The starting design was a 64-residue minibinder that laid its first helix across several strands of its target, a putative pyridoxamine 5'-phosphate oxidase domain-containing protein from Pseudomonadota. All structures here were modelled, so every binding effect is a prediction, not a measurement.

Target sequence: MHSPVPLEPALAAFITSRLSIQVAASDGHGLASLVRAVGCRVSADRCRVTVLVSRSQAAPVLAGVAANGMLAAVFNEPESHRTVQLKGRDACVEVATAEDEAALVPYAADFSGRLAVFRVPEAYVRTLVSCAPGDLVAISFTPSEAYGQTPGPRAGMRLEGGQP

Starting binder: MKITLYYEDGKWKIKVEDDEGSRIYEFDQEYIAQDVYEKLIAIVNFDDGKYDLEDVKDFIKSIL

Backbone model:
Amino acid sequence: MHSPVPLEPALAAFITSRLSIQVAASDGHGLASLVRAVGCRVSADRCRVTVLVSRSQAAPVLAGVAANGMLAAVFNEPESHRTVQLKGRDACVEVATAEDEAALVPYAADFSGRLAVFRVPEAYVRTLVSCAPGDLVAISFTPSEAYGQTPGPRAGMRLEGGQP
Amino acid sequence: MKITLYYEDGKWKIKVEDDEGSRIYEFDQEYIAQDVYEKLIAIVNFDDGKYDLEDVKDFIKSIL
Repeated sequence: MHSPVPLEPALAAFITSRLSIQVAASDGHGLASLVRAVGCRVSADRCRVTVLVSRSQAAPVLAGVAANGMLAAVFNEPESHRTVQLKGRDACVEVATAEDEAALVPYAADFSGRLAVFRVPEAYVRTLVSCAPGDLVAISFTPSEAYGQTPGPRAGMRLEGGQP
Repeated sequence: MKITLYYEDGKWKIKVEDDEGSRIYEFDQEYIAQDVYEKLIAIVNFDDGKYDLEDVKDFIKSIL
């Protein structure tokens, strides 16, 4: 039996640093659907990634995950353009924890701070990442592929061992 | 399909190209270009080969 390969610590720290996050999934019958995530955590052993999404905004993505477990997540640091893409084949929809709900407040604040360098209004950012109480749901997966997608000559390169 | 984000002539640009051609989209604001880029990477590279240049055009129109 093979254990999953843990994410490198630096990659785990990067994807949990309150970034812009896009999640894609498909039911296999057409083009993928997309939703913004509003949080990310990584398991203590760095083998599982969990992204948090608004249930009301994520219905097609959640349906795709339920149908086939396939998911891609793109993590972007706005001020640097640094971008990483993770893919999984075992994605599961899970109940968000009370801690996940509480984390929405600092996430919105920190993400708004990142975008302030571009003069994006705080109110716009808070609307963009808003999630009503009880509307939060988790999607967990084992990263099976990782890609650097930072714009430049190395964009699209597969990351060995999950190293950016 | 290759998706490239770059700065040229005072504009942020996204070039999208496949074996049939290419298209360039221009943006006044860096954040908007970056947001479009990350969304394109997410949806186009989810299941490679499903998008053509017209699909990308329609997608970008839908998110702007």

At one end of that helix, binder Y31 leaned against target F118 and V120. In the middle, binder Q34, D35 and E38 faced a polar patch formed by target S20, Q22, R36, N76 and H81. Beyond the helix, a loop set binder F46 among target A24, A32, M70 and their neighbours.

## Mutant 1: E38R/N45Y

E38R/N45Y left the modelled interface about level with the starting design. In mid-helix, arginine kept glutamate's hydrogen bond to target S20 and added one to target N76, but brought a positive charge close to target R36. In the loop, Y45 retained the backbone hydrogen bond to target K87 and reached target Q149. Gains and repulsion may have cancelled, and neither swap was kept.

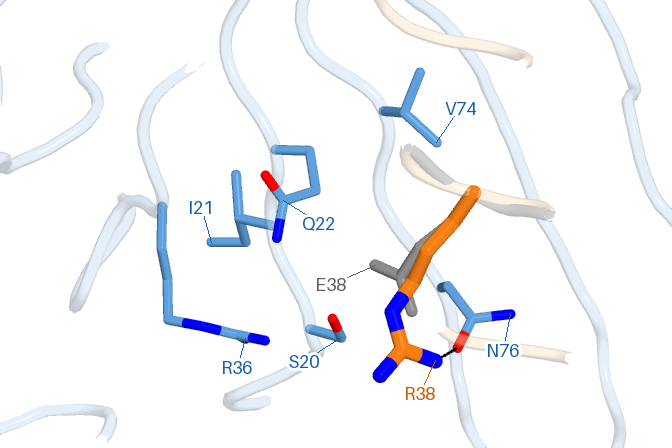
E38R beside target S20, R36 and N76, with the old side chain gray, the new one orange and target residues blue. In every panel, a dashed line is a polar contact in that particular model; the text counts only contacts that most of the models share.

## Mutant 2: E38A

With E38A, the modelled interface improved, making this mutant the current lead. Alanine gave up the hydrogen bond to target S20 and only grazed target Q22, V74 and N76. Partly burying a charged glutamate may have cost more than its hydrogen bond repaid.

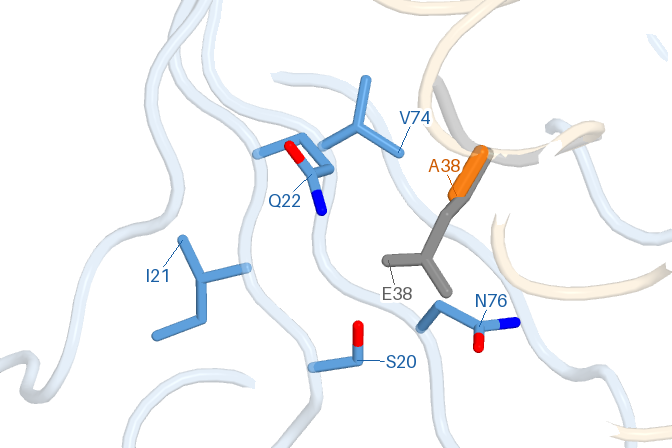
E38A facing target S20, Q22, V74 and N76.

## Mutant 3: Y37L

Y37L made the modelled interface deteriorate sharply. On the first helix, tyrosine had rested against target P151 while hydrogen bonding to the backbone of target Q149. Leucine preserved the proline contact but had no hydroxyl to offer, which probably accounted for part of the loss.

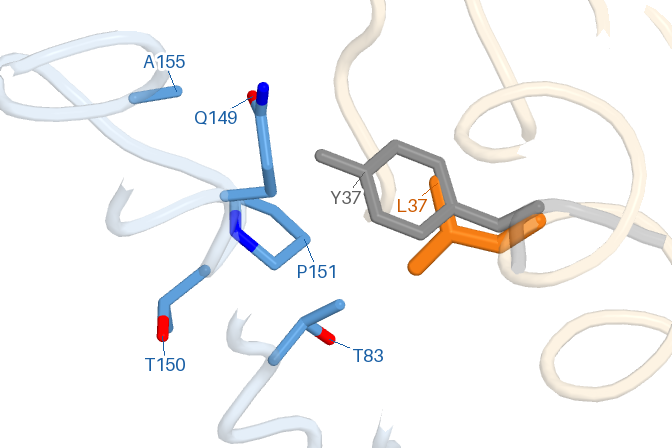
Y37L near target Q149, T150 and P151.

## Mutant 4: F46Y

The modelled interface held steady with F46Y, which was not carried forward. The loop's ring stayed against target A24, A25 and A32. Hydrogen bonds appeared to the backbone of target S26 and from the binder's backbone to target K87, while contact with target M70 and A72 lapsed, apparently an even trade.

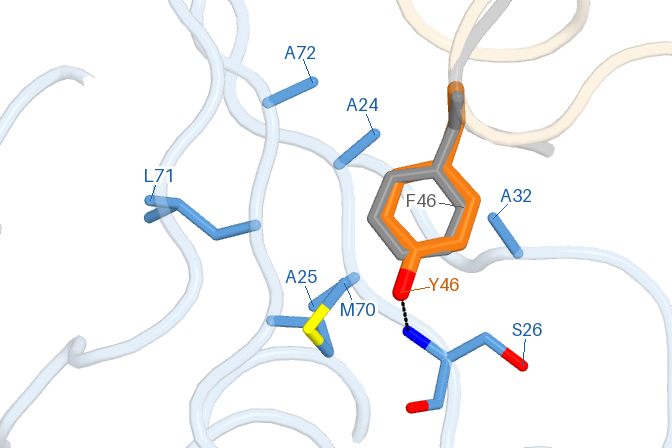
F46Y among target A24, S26, M70 and A72.

## Mutant 5: Y31W/K39M

Y31W/K39M improved the modelled interface, and both swaps joined E38A in the current lead. Tryptophan extended the early helix's reach from target F118 and V120 to L115 and L128. Farther along, methionine lay against target Q22 and L34 as lysine had, but without a charge. Binder D35 also gained hydrogen bonds to target S20 and Q22, and binder Y51 to the backbone of target A32. Better hydrophobic burial was a plausible cause, though neither swap was tested alone.

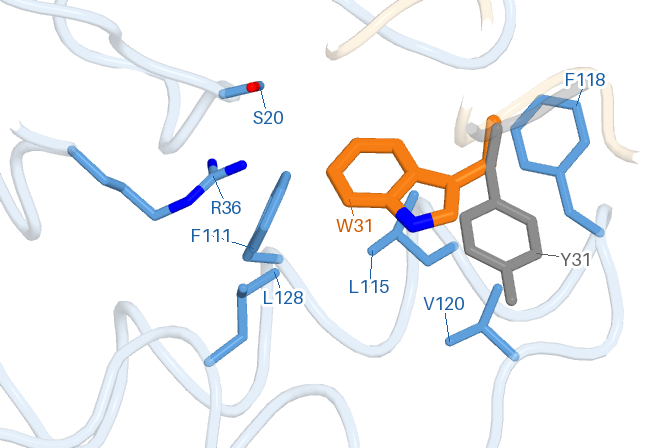
Y31W against target L115, F118, V120 and L128.

## Mutant 6: Q29N

Q29N made little difference to the modelled interface and was set aside. Glutamine, in the loop before the first helix, had no lasting target contact, whereas asparagine hydrogen bonded to the backbone of target F118. Binder W31 also met target R36. Competition from water may have limited the new bond's value.

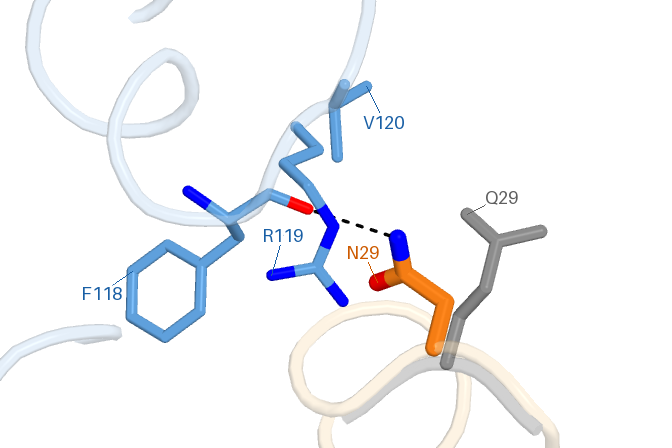
Q29N next to target F118, R119 and V120.

## Mutant 7: W12N/W31V

The modelled interface deteriorated under W12N/W31V. On the binder's second strand, asparagine lost tryptophan's contact with target H81. On the helix, valine held on to target F118 but no longer reached L115, V120 or L128. Both swaps removed a broad aromatic surface, so either could have been responsible.

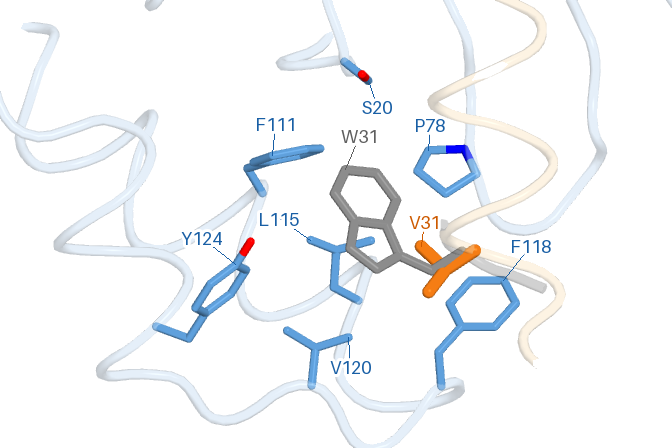
W31V with target L115, F118 and V120.

## Mutant 8: W12F/M39I

W12F/M39I also caused the modelled interface to deteriorate. The smaller ring at position 12 only brushed target H81. Isoleucine retained methionine's contacts with target Q22 and L34, but F59 on the binder's second helix lost touch with target L34. The reduced ring, isoleucine's stiffer branched shape, or both may have loosened the fit.

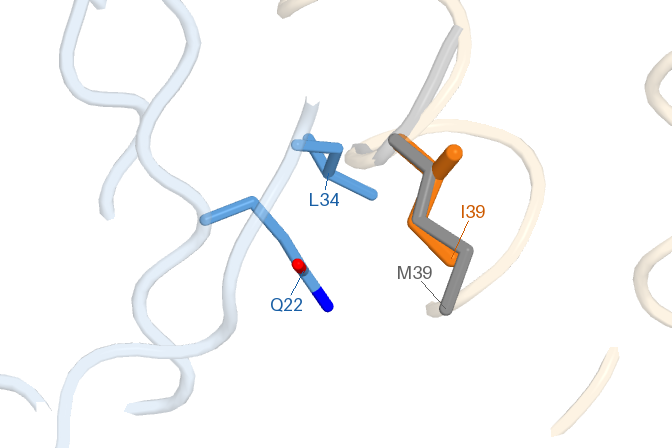
M39I alongside target Q22 and L34.

## Mutant 9: A38K/M39A

A38K/M39A brought a large deterioration in the modelled interface. Lysine hydrogen bonded to target S20 and filled more of the polar patch, but put its charge near target R36. Alanine at 39 scarcely reached target Q22 and L34, and binder D35 lost its bond to target Q22. Repulsion and lost packing were both plausible causes.

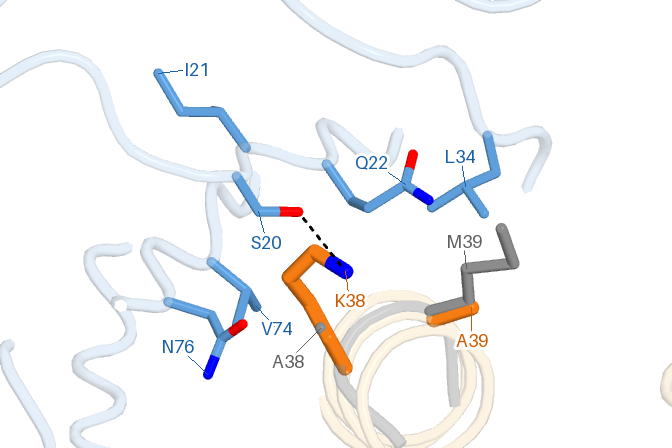
A38K/M39A opposite target S20, Q22, L34 and N76.

## Mutant 10: I43D

After I43D, the modelled interface deteriorated. Isoleucine, late in the first helix, had covered target A32 and L34, while aspartate touched only A32. Hydrogen bonds from binder D35 to target S20 and from binder Y51 to target A32 also disappeared. A carboxylate seemed poorly suited to this nonpolar surface.

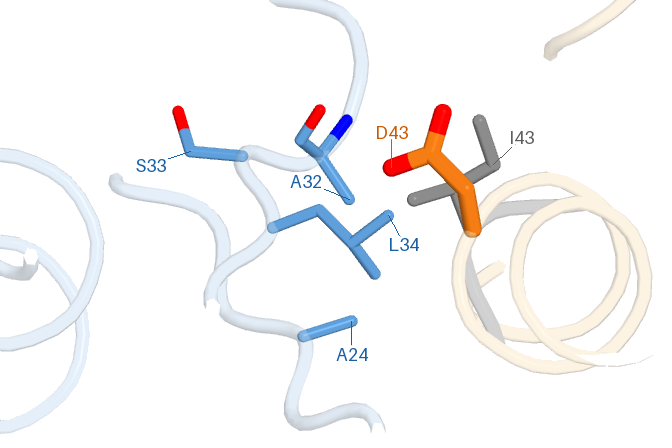
I43D near target A32, S33 and L34.

## Mutant 11: F46W

F46W left the modelled interface much as it was, and phenylalanine stayed. Tryptophan occupied nearly the same site, picking up target A72 and letting go of target A32. The bigger ring appeared to shift the loop's contacts without adding useful burial.

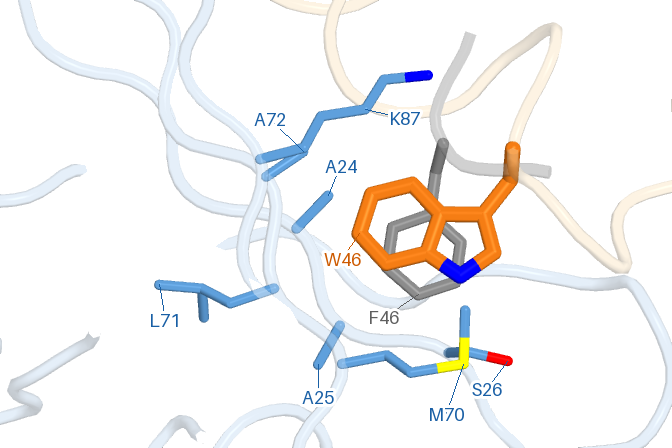
F46W among target A24, M70, L71 and A72.

## Mutant 12: W31M

The modelled interface deteriorated with W31M. Methionine still touched target L115, F118 and V120 but fell short of L128. This lone swap suggested that being hydrophobic was not enough at position 31, where a broad, rigid ring may fill the space better than a flexible chain.

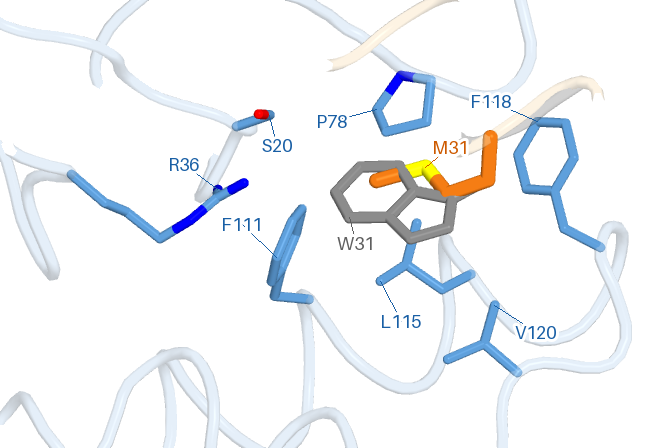
W31M against target L115, F118 and V120.

## Mutant 13: D35E/Y37M

With D35E/Y37M, the modelled interface deteriorated badly. The longer glutamate maintained the salt bridge to target R36 and the hydrogen bond to target S20, but not the one to Q22. Methionine stayed against target P151 without bonding to the backbone of Q149, and binder Q34 lost its hydrogen bond to target H81. The resemblance to Y37L pointed toward the missing tyrosine, although D35E could have contributed.

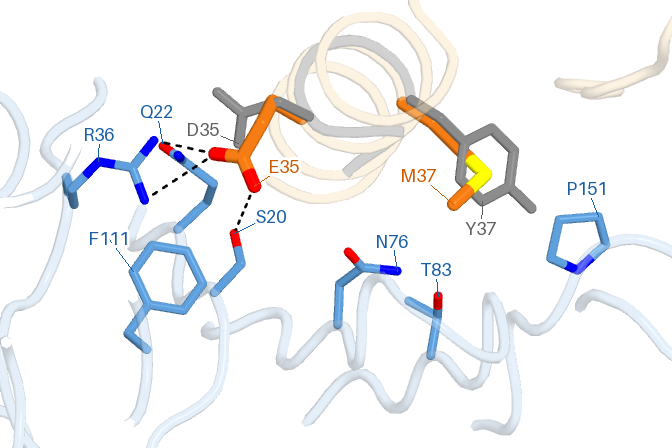
D35E/Y37M with target S20, Q22, R36 and P151.

## Mutant 14: W31V/M39L

W31V/M39L produced a steep deterioration in the modelled interface. Valine reached target F118 and V120 but not L115 or L128, while leucine kept methionine's partners, target Q22 and L34. Between the swaps, binder Q34 lost its hydrogen bond to target H81, and binder D35 those to target S20 and Q22. Altered packing on either side may have unsettled the helix's polar middle.

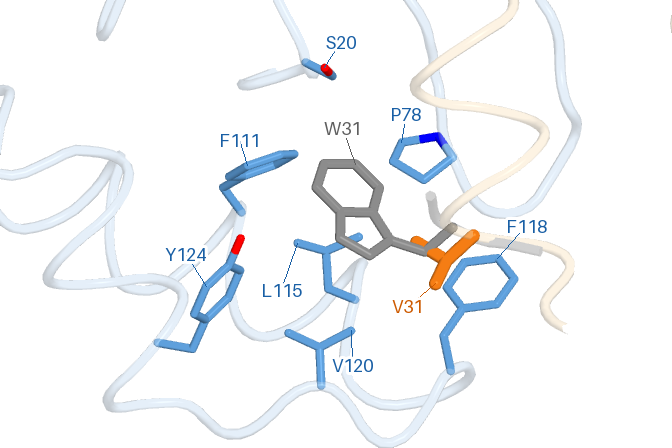
W31V beside target L115, F118, V120 and Y124.

## Mutant 15: W31F

The modelled interface was essentially unchanged by W31F, so the current lead kept tryptophan. Phenylalanine preserved the contacts with target L115, F118, V120 and L128 and added P78 and F111. Set beside W31M, this supported a preference for an aromatic ring in this hydrophobic pocket.

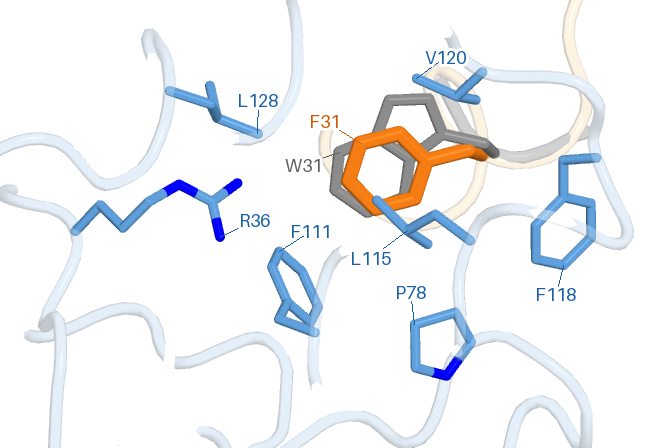
W31F among target P78, F111, L115, F118 and L128.

## Mutant 16: F46M

F46M had no clear effect on the modelled interface and was not kept. Like tryptophan, methionine traded target A32 for A72. Binder K50 also found target G30, while binder D55 left target L31. This loop site seemed to accept varied bulky hydrophobic side chains, with or without a ring.

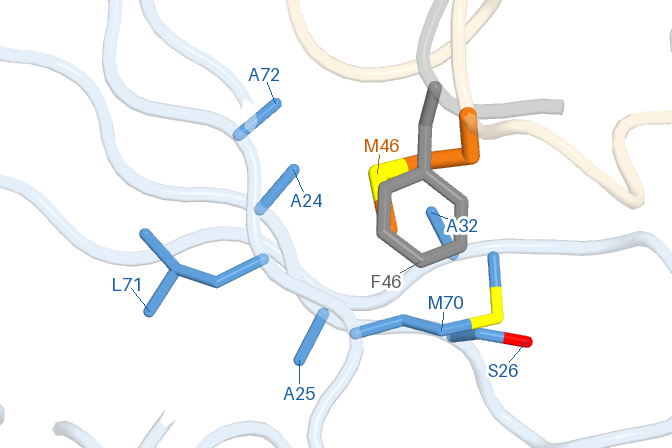
F46M near target A24, A32, M70 and A72.

## Mutant 17: A42Y

A42Y made the modelled interface deteriorate severely. Alanine had pointed its methyl group from the helix toward target V74. The tyrosine mutant could not be placed reliably on the target, so there were no new contacts to interpret, though crowding was a reasonable guess.

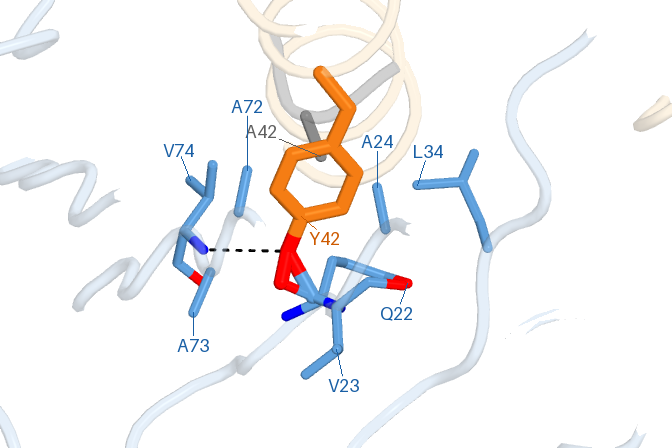
A42Y with target Q22, A24, L34 and V74.

## Mutant 18: Q34N

Q34N improved the modelled interface and entered the current lead. Shorter by one methylene, asparagine kept the helix's hydrogen bond to target N76 and still lay against target H81, but gave up bonds to H81 and the backbone of P78. Binder L5 and E30 settled against target H81, and binder A38 against target N76. Closer seating may have outweighed the losses, which included binder W31's contact with target L128 and binder D35's bond to target Q22.

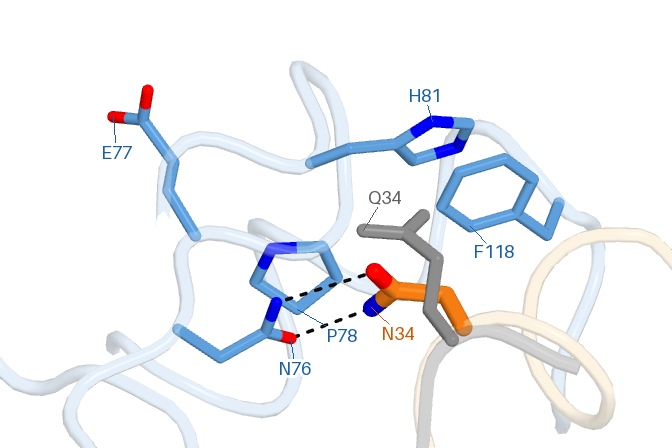
Q34N facing target N76, P78 and H81.

## Mutant 19: N34H/A42T

The modelled interface deteriorated greatly with N34H/A42T. Histidine hydrogen bonded to target H81 instead of N76, and threonine spread beyond target V74 to Q22, V23, A24 and L34. Meanwhile, binder L5 and W12 parted from target H81, and binder A38 from target N76. Extra bulk at either position may have propped the helix away.

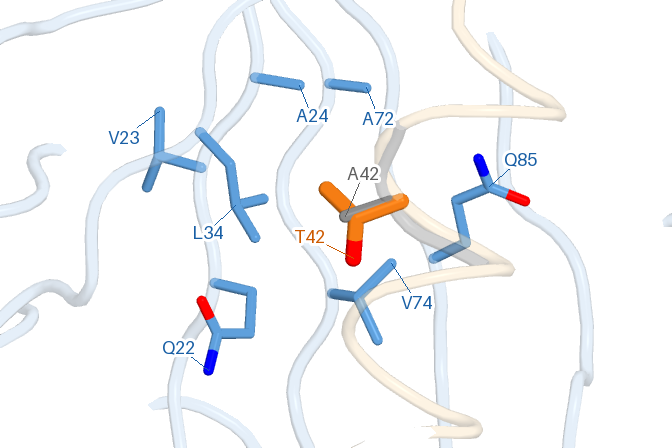
A42T among target Q22, A24, L34 and V74.

## What this target wants from a binder

The best design was mutant 18, carrying Y31W/Q34N/E38A/K39M. Its modelled interface was greatly improved over the start and was predicted with confidence.

Final binder: MKITLYYEDGKWKIKVEDDEGSRIYEFDQEWIANDVYAMLIAIVNFDDGKYDLEDVKDFIKSIL

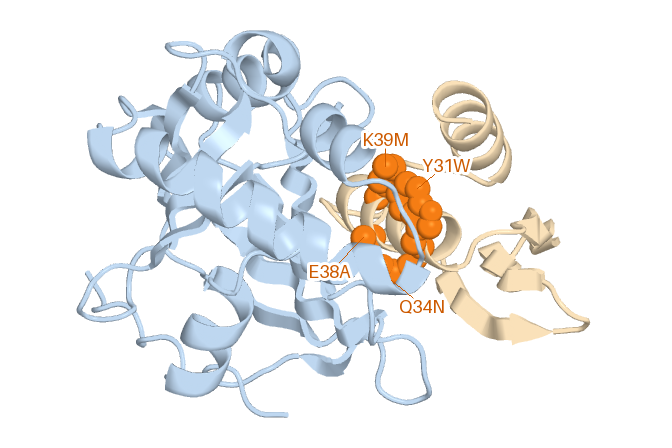
The final complex, with the target pale blue, the binder pale orange and the side chains changed from the start shown as orange spheres.

The predictions favor a closely seated helix with hydrophobic anchors at both ends. Binder position 31 did well with tryptophan or phenylalanine against target L115, F118 and V120, while loop position 46 accepted phenylalanine, tyrosine, tryptophan or methionine. Between them, the models favor tyrosine at 37, bonded to the backbone of target Q149, and nonpolar isoleucine at 43 against target A32 and L34.

In the middle, they favor compact side chains: asparagine at 34 for target N76, and alanine at 38 and 42. Binder W12 against target H81, binder D35 paired with target R36, and binder M39 over target L34 are sensible to retain, though none was changed alone. The predictions argue against bulk at 42, a negative charge at 43, long charged side chains at 38, and losing the ring at 31 or 37.